The target was the 16S rRNA (guanine(966)-N(2))-methyltransferase RsmD from Alphaproteobacteria: MRIIGGEYKGKNLLTLKGKDVRPTSNKVRQSIFNILEHNINWSGFGEKKVIDLFAGTGGMGFEALSRGAESVVFIDVLSTALEIIQINAKKLRIPRSFITVKCDVRNRLLQPIKGFCPANIVFIDPPYGKNLMTSSLNSLSHQGWLEEGAICICEMEANKNLKRTAQFGVVDRRFYGNTQVYFLKFNCRK

The starting design was a 90-residue minibinder: DDDDDDDDDDEEFYEKLVKRYRKIFKEVGKELGIPIPEKEIPDDESDSYAVVAAYFEKNMGGDPEKLQAFLARMDRRAVEAVRELARERQ

Backbone model:
Amino acid sequence: MRIIGGEYKGKNLLTLKGKDVRPTSNKVRQSIFNILEHNINWSGFGEKKVIDLFAGTGGMGFEALSRGAESVVFIDVLSTALEIIQINAKKLRIPRSFITVKCDVRNRLLQPIKGFCPANIVFIDPPYGKNLMTSSLNSLSHQGWLEEGAICICEMEANKNLKRTAQFGVVDRRFYGNTQVYFLKFNCRK
Amino acid sequence: DDDDDDDDDDEEFYEKLVKRYRKIFKEVGKELGIPIPEKEIPDDESDSYAVVAAYFEKNMGGDPEKLQAFLARMDRRAVEAVRELARERQ
Repeated sequence: MRIIGGEYKGKNLLTLKGKDVRPTSNKVRQSIFNILEHNINWSGFGEKKVIDLFAGTGGMGFEALSRGAESVVFIDVLSTALEIIQINAKKLRIPRSFITVKCDVRNRLLQPIKGFCPANIVFIDPPYGKNLMTSSLNSLSHQGWLEEGAICICEMEANKNLKRTAQFGVVDRRFYGNTQVYFLKFNCRK
Repeated sequence: DDDDDDDDDDEEFYEKLVKRYRKIFKEVGKELGIPIPEKEIPDDESDSYAVVAAYFEKNMGGDPEKLQAFLARMDRRAVEAVRELARERQ
């Protein structure tokens, strides 16, 4: 997998190519970052704290780091995926702050991470068919996780409806074949 | 073409990791007295929880402490395998 834009454009990332890891396609990833940079009144990544939830081998988080994100928390249940993230970060000699966190979101997200939360951007790409999107958004709505106005990018099956609390408003929605992506804005006072 | 060469290296890494993972699964099962049949061992760490939990339910009436011990040993050994395979590529 190659980084599409930013400082590390064209750099190769080690990935897990098994049927048990579903990477976001390059086309979808490019579209997401184009929408963030051009369509959501965005001031750039330079001061943004990012959460990559269900990170896999870190494609979304590394793309954000390459485009100047201040920090990334990579969260996944798979220790091998998180170790590959560490290997890739070392290979790239990334000077920005990142951490990896092992968490099974079915059980509950950990406490907000000091120095990395509240976050400005969250990528959420749970495994299909496990109904994890709603529980992830609910966990993220707890105090200290998200900055007011944070953008959550939610990738899910095109044929599913998103259940969300009043704290998350839809600001954009795109379809890519059998995949859809919601862009949600967090309002902590709603 | 650099992309083709990188893809071949990633495929080889993944294939080696699957072999190491399956070996580790057998070794941890033996160490903990959990003789999961080889044909039920998954190729992928992400399936381990479901396989081991199903085995415990069917054969041991469930045992969450032993399940957690199995998964913790799997985690440590699989991460070590990733590190070793990554060093071999340097």

The site combined a target loop, Leu14 to Asp20, with Leu78 and the helix running from Ser79 to Ile87. Binder helix 1 laid Phe13 and Tyr14 along the loop and paired Asp6 with target Arg2. Helix 2 set Glu45 and Ser46 against target Leu78. Helix 3 presented Val79, Val82 and Ala86 to the target helix, while its Asp75 and Arg83 formed salt bridges with target Lys102 and Glu83, respectively.

All structures and binding outcomes here were computed predictions, not measurements. Each design was made from the best one so far, called the parent.

## Design 1: D10E/F13K

Against the parent, the D10E/F13K variant was predicted to bind more weakly. Binder Asp10 had only grazed the loop, whereas the longer Glu10 rested on target Leu14 and hydrogen-bonded to the Thr15 backbone. Lys13, however, gave up most of the contact that Phe13 had made with target Leu14, and the binder shifted. Losing an aromatic partner for that leucine may have outweighed the gains. Neither substitution was kept.

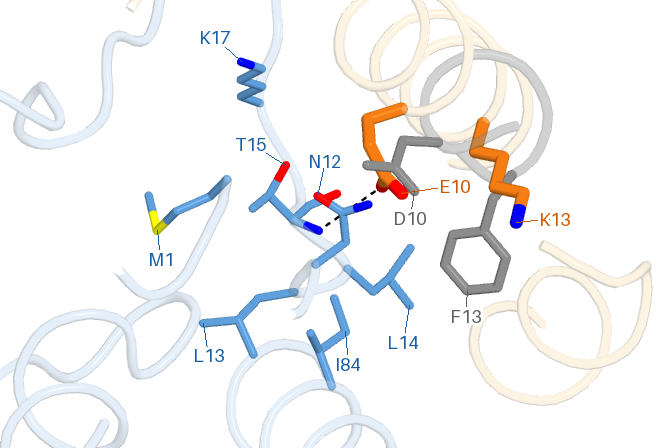
D10E/F13K near target Met1, Asn12 to Thr15, Lys17 and Ile84, with old side chains gray, new ones orange and target residues blue. Throughout, dashed lines are the polar contacts of just the one model drawn; only those that persist from model to model count as bonds in the text.

## Design 2: E11D/A86L

With E11D/A86L, the modelled binder appeared to bind less tightly. Asp11 formed a salt bridge with target Lys17, which Glu11 had scarcely reached. Leu86 kept the alanine's contact with target Ile87 and extended to Leu14. These added contacts did not explain the decline, and the parent was retained.

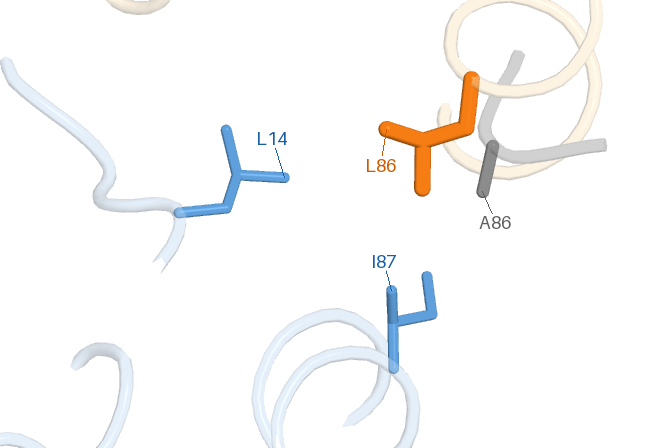
A86L beside target Leu14 and Ile87.

## Design 3: D6Q/V82K

D6Q/V82K was expected to lower affinity sharply. The variant could not be placed reliably on the target, so its contacts were unknown. Gln6 lacked the charge that had paired with target Arg2, and Lys82 put a long, charged chain where valine had nestled against target Thr80 and Glu83. Either could have contributed, and both were dropped.

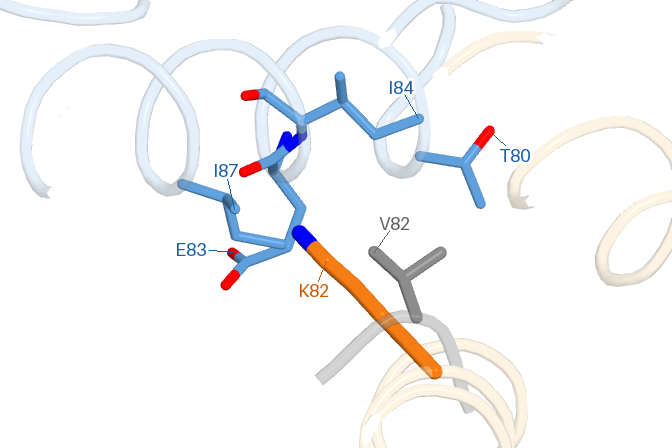
V82K laid onto the parent's pose, with target Thr80, Glu83, Ile84 and Ile87.

## Design 4: D6W/D75S

With D6W/D75S, the binder was predicted to hold the target about as firmly. In a shifted pose, Trp6 lay on target Thr15, Leu16 and Lys17 instead of Arg2 and Asn12. Ser75 lost the aspartate's hydrogen bond to target Ser79 and its salt bridge with Lys102. Binder Tyr14 left target Leu16, but it and Glu45 gained hydrogen bonds to the target backbone. Gains and losses plausibly cancelled, and the parent stayed.

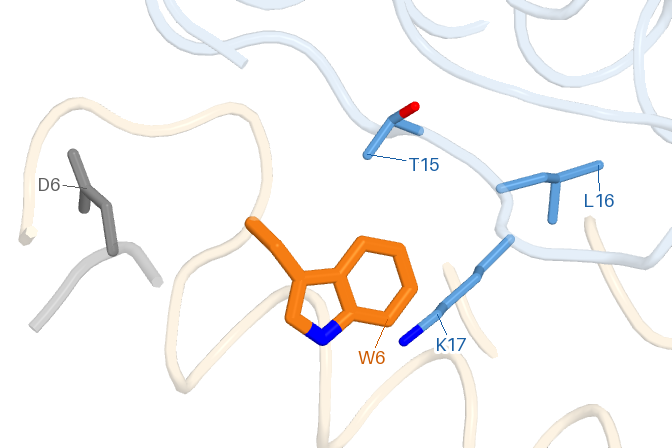
D6W with target Thr15, Leu16 and Lys17, the parent laid onto the new pose.

## Design 5: D10N/V82N

D10N/V82N was expected to weaken the complex greatly, and no dependable binding pose emerged. Binder Asp10 had made only glancing contact, whereas Val82 had sat against the target helix. Suspicion therefore fell on Asn82, since a polar amide is costly to bury without hydrogen-bond partners, although the pair did not isolate it. The design was set aside.

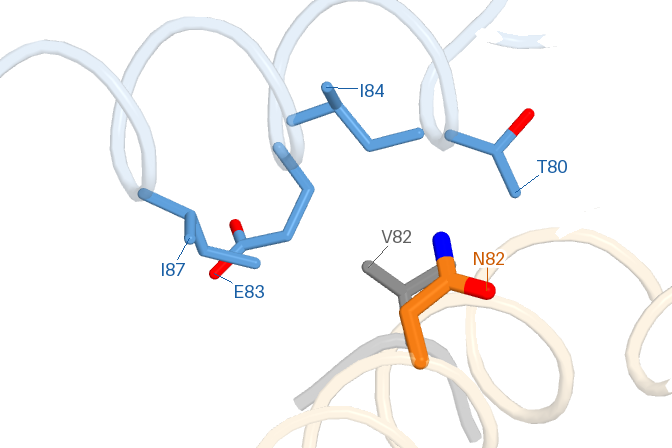
V82N laid onto the parent's pose, with target Thr80, Glu83, Ile84 and Ile87.

## Design 6: S46R

Against the parent, the S46R variant was predicted to bind more tightly. Binder Ser46 had simply rested on target Leu78. Arg46 preserved that contact and added a salt bridge with target Asp76. Arginine probably suited this mixed surface because its hydrocarbon stem can lie along a leucine while its charged tip reaches a carboxylate. This design became the parent.

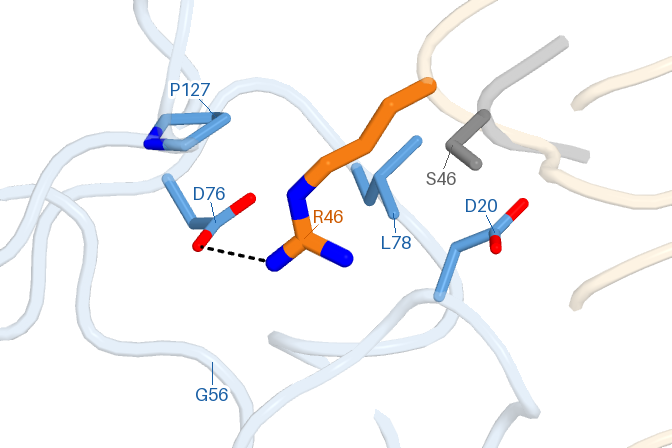
S46R among target Asp20, Gly56, Asp76, Leu78 and Pro127.

## Design 7: Y14I/E45L

With Y14I/E45L, the binder appeared less tightly bound in the prediction. Its Tyr14 had covered target Leu16, Lys17 and Gly18, but Ile14 merely brushed Thr15. Leu45 met target Leu16, abandoning the glutamate's packing on Leu78 and Thr80 and its hydrogen bond to the latter. Binder Tyr49 settled onto target Leu78, apparently without making up for the missing ring and polar bond. The parent was unchanged.

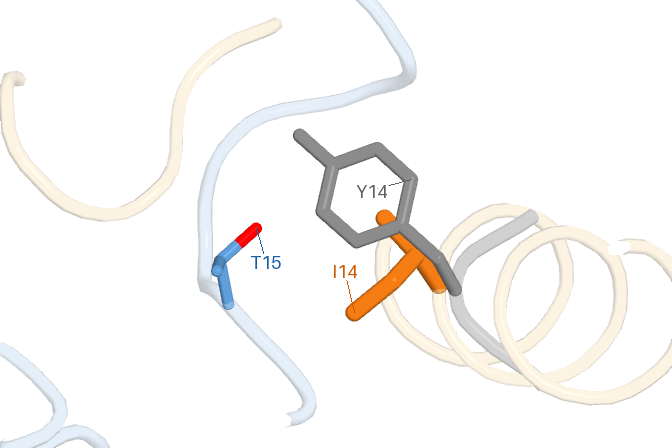
Y14I near target Thr15, the parent laid onto the new pose.

## Design 8: D10E/R46W

D10E/R46W was expected to reduce affinity by a large margin. Trp46 found no stable partner, forfeiting the arginine's contacts with target Asp76 and Leu78. The binder moved, and its Glu45 lost both packing on target Leu78 and the hydrogen bond to Thr80. Helix 1 gained contacts, including a hydrogen bond from Glu10 to the backbone of target Met1, but the disruption along helix 2 probably mattered more. The parent kept Asp10 and Arg46.

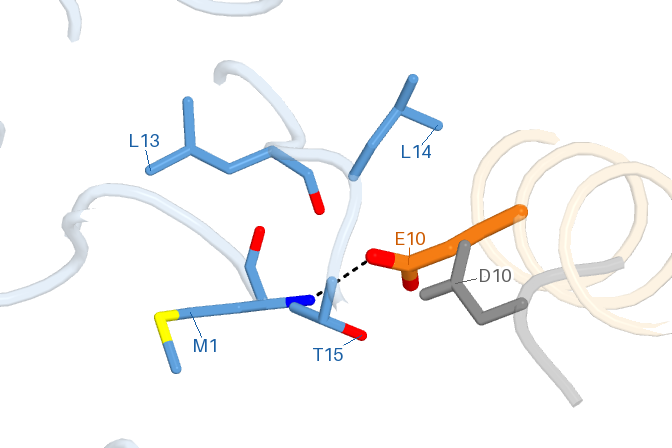
D10E near target Met1, Leu13, Leu14 and Thr15.

## Design 9: A78L/R89E

With A78L/R89E, the modelled binder held the target roughly as firmly as before. Leu78, like the alanine, hardly reached target Thr80. Glu89 lost the arginine's contact with target Leu14, while binder Phe13 picked up target Ile84. Both substituted positions seemed peripheral, though offsetting effects were possible. Neither change was carried forward.

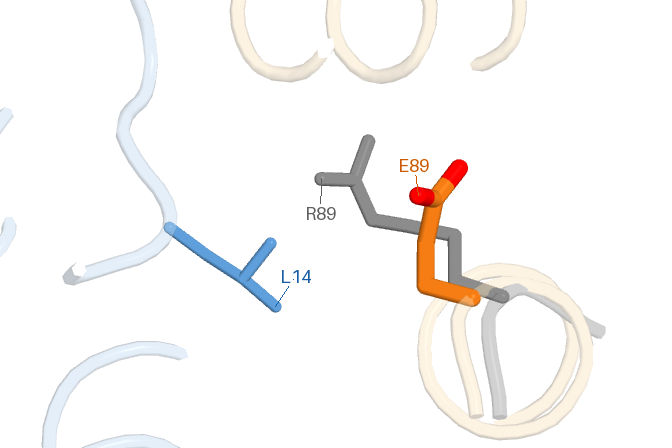
R89E near target Leu14.

## Design 10: Y14M/R83N

Y14M/R83N was expected to leave the complex far weaker. Met14 retained target Leu16 but not Lys17 or Gly18, and the short, neutral Asn83 could not replace the arginine's packing and salt bridge with target Glu83. Binder Asp6 also lost its bridge to target Arg2, and Val82 its contact with target Ile84. Loosening the hold on loop and helix together may explain the size of the drop. Both substitutions were discarded.

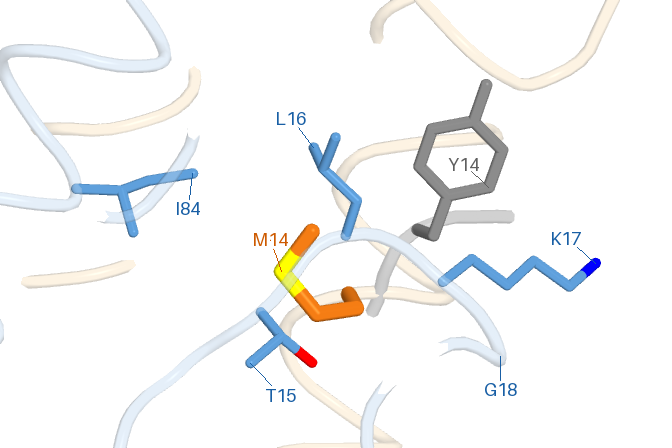
Y14M with target Thr15 to Gly18 and Ile84.

## Design 11: V82R

Compared with the parent, the V82R variant was predicted to bind far more weakly. Binder Val82 had fitted among target Thr80, Glu83 and Ile84, and with arginine there the binder had no trustworthy placement. This lone substitution showed that a change at position 82 sufficed for a large predicted loss. With the lysine and asparagine designs, it suggested a need for a compact nonpolar side chain, despite the nearby target glutamate. Valine stayed.

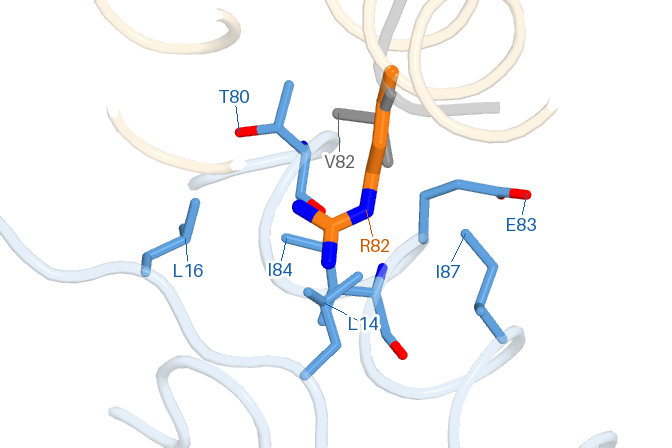
V82R laid onto the parent's pose, with target Leu14, Leu16, Thr80, Glu83, Ile84 and Ile87.

## Design 12: D75N/R83W

With D75N/R83W, computed binding appeared much less tight, and the pose was too uncertain to assign contacts. In the parent, Asp75 had paired with target Lys102 and Arg83 with target Glu83. Both replacements were neutral, so helix 3 presumably lost this charge complementarity, although their separate costs were unknown. The parent was retained.

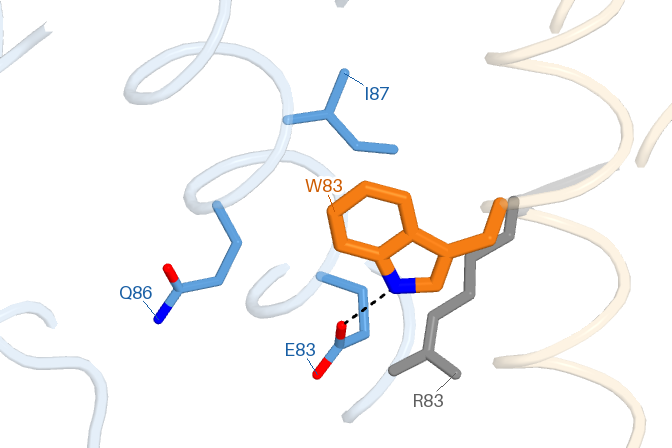
R83W with target Glu83, Gln86 and Ile87.

## Design 13: D10Q/A86V

D10Q/A86V was expected to raise affinity. Where binder Asp10 had skimmed the loop, Gln10 lay against target Thr15 and hydrogen-bonded to its side chain and to the backbones of Thr15 and Lys17. Glutamine reaches farther than aspartate and both donates and accepts hydrogen bonds, which likely suited the exposed backbone. Val86 kept the contact with target Ile87. Elsewhere, binder Phe13 gained target Ile84, while Val82 and Arg89 lost their packing on target Glu83 and Leu14, respectively. The credit could not be divided, and both substitutions entered the new parent.

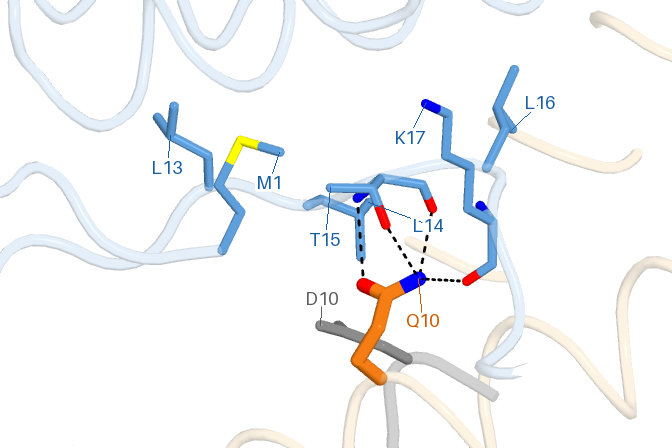
D10Q beside target Met1 and Leu13 to Lys17.

## Design 14: Y49R/A50D

With Y49R/A50D, the binder was predicted to hold the target more firmly. Neither original residue had made a lasting contact in the parent. Asp50 now formed salt bridges with target Arg106 and Lys130, while Arg49 only grazed target Val77 and Leu78. Binder Asp75 lost a hydrogen bond to target Ser79. The new charge pairing was the likelier source of the gain, though it was not tested alone. This design became the parent.

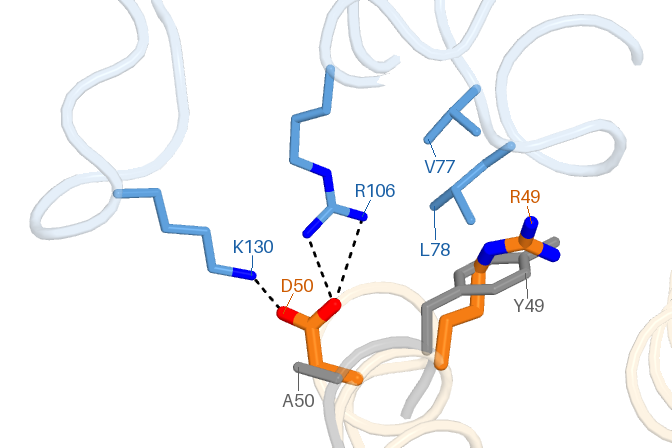
Y49R/A50D with target Val77, Leu78, Arg106 and Lys130.

## Design 15: Q10M/D75Y

Q10M/D75Y was expected to weaken the complex severely. Met10 leaned on target Leu14 but could not reproduce the glutamine's hydrogen bonds to the loop. Tyr75 lay against target Ser79 and Lys102 without the former salt bridge. Binder Phe13 also left target Leu14, and Glu45 switched its hydrogen bonding from target Thr80 to Ser79. Packing seemed a poor exchange for matched polar contacts, and the parent stood.

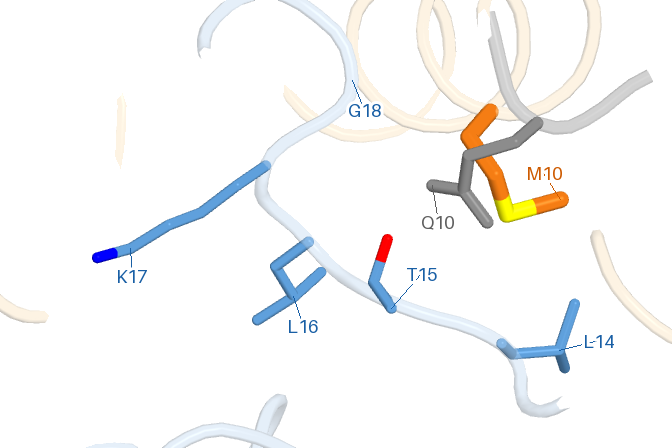
Q10M beside target Leu14 to Gly18.

## What the site favored

The best overall was design 14, which carried D10Q/S46R/Y49R/A50D/A86V and was predicted, with a confidently modelled interface, to bind far more tightly than the start: DDDDDDDDDQEEFYEKLVKRYRKIFKEVGKELGIPIPEKEIPDDERDSRDVVAAYFEKNMGGDPEKLQAFLARMDRRAVEAVRELVRERQ

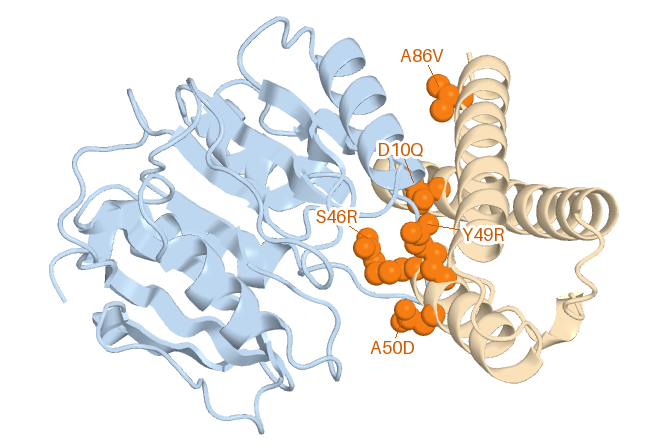
The whole final complex, with the target pale blue, the binder pale orange and side chains that differ from the start as orange spheres.

Along the target loop, the predictions favored aromatic side chains at binder positions 13 and 14 and a hydrogen-bonding glutamine at 10. Against the target helix, they favored compact nonpolar residues, with valine at 82, at 86 and at the unvaried 79. Matched polar partners surrounded this core: binder Glu45 with target Thr80, Arg46 with target Asp76, Asp50 with target Arg106 and Lys130, Asp75 with target Lys102, and Arg83 with target Glu83. Only S46R and V82R were tested alone, so the other preferences were less certain.

The predictions disfavored charged or polar residues at binder position 82, removal of the rings at 13 and 14, and, in most designs, the exchange of a paired polar group for hydrophobic bulk.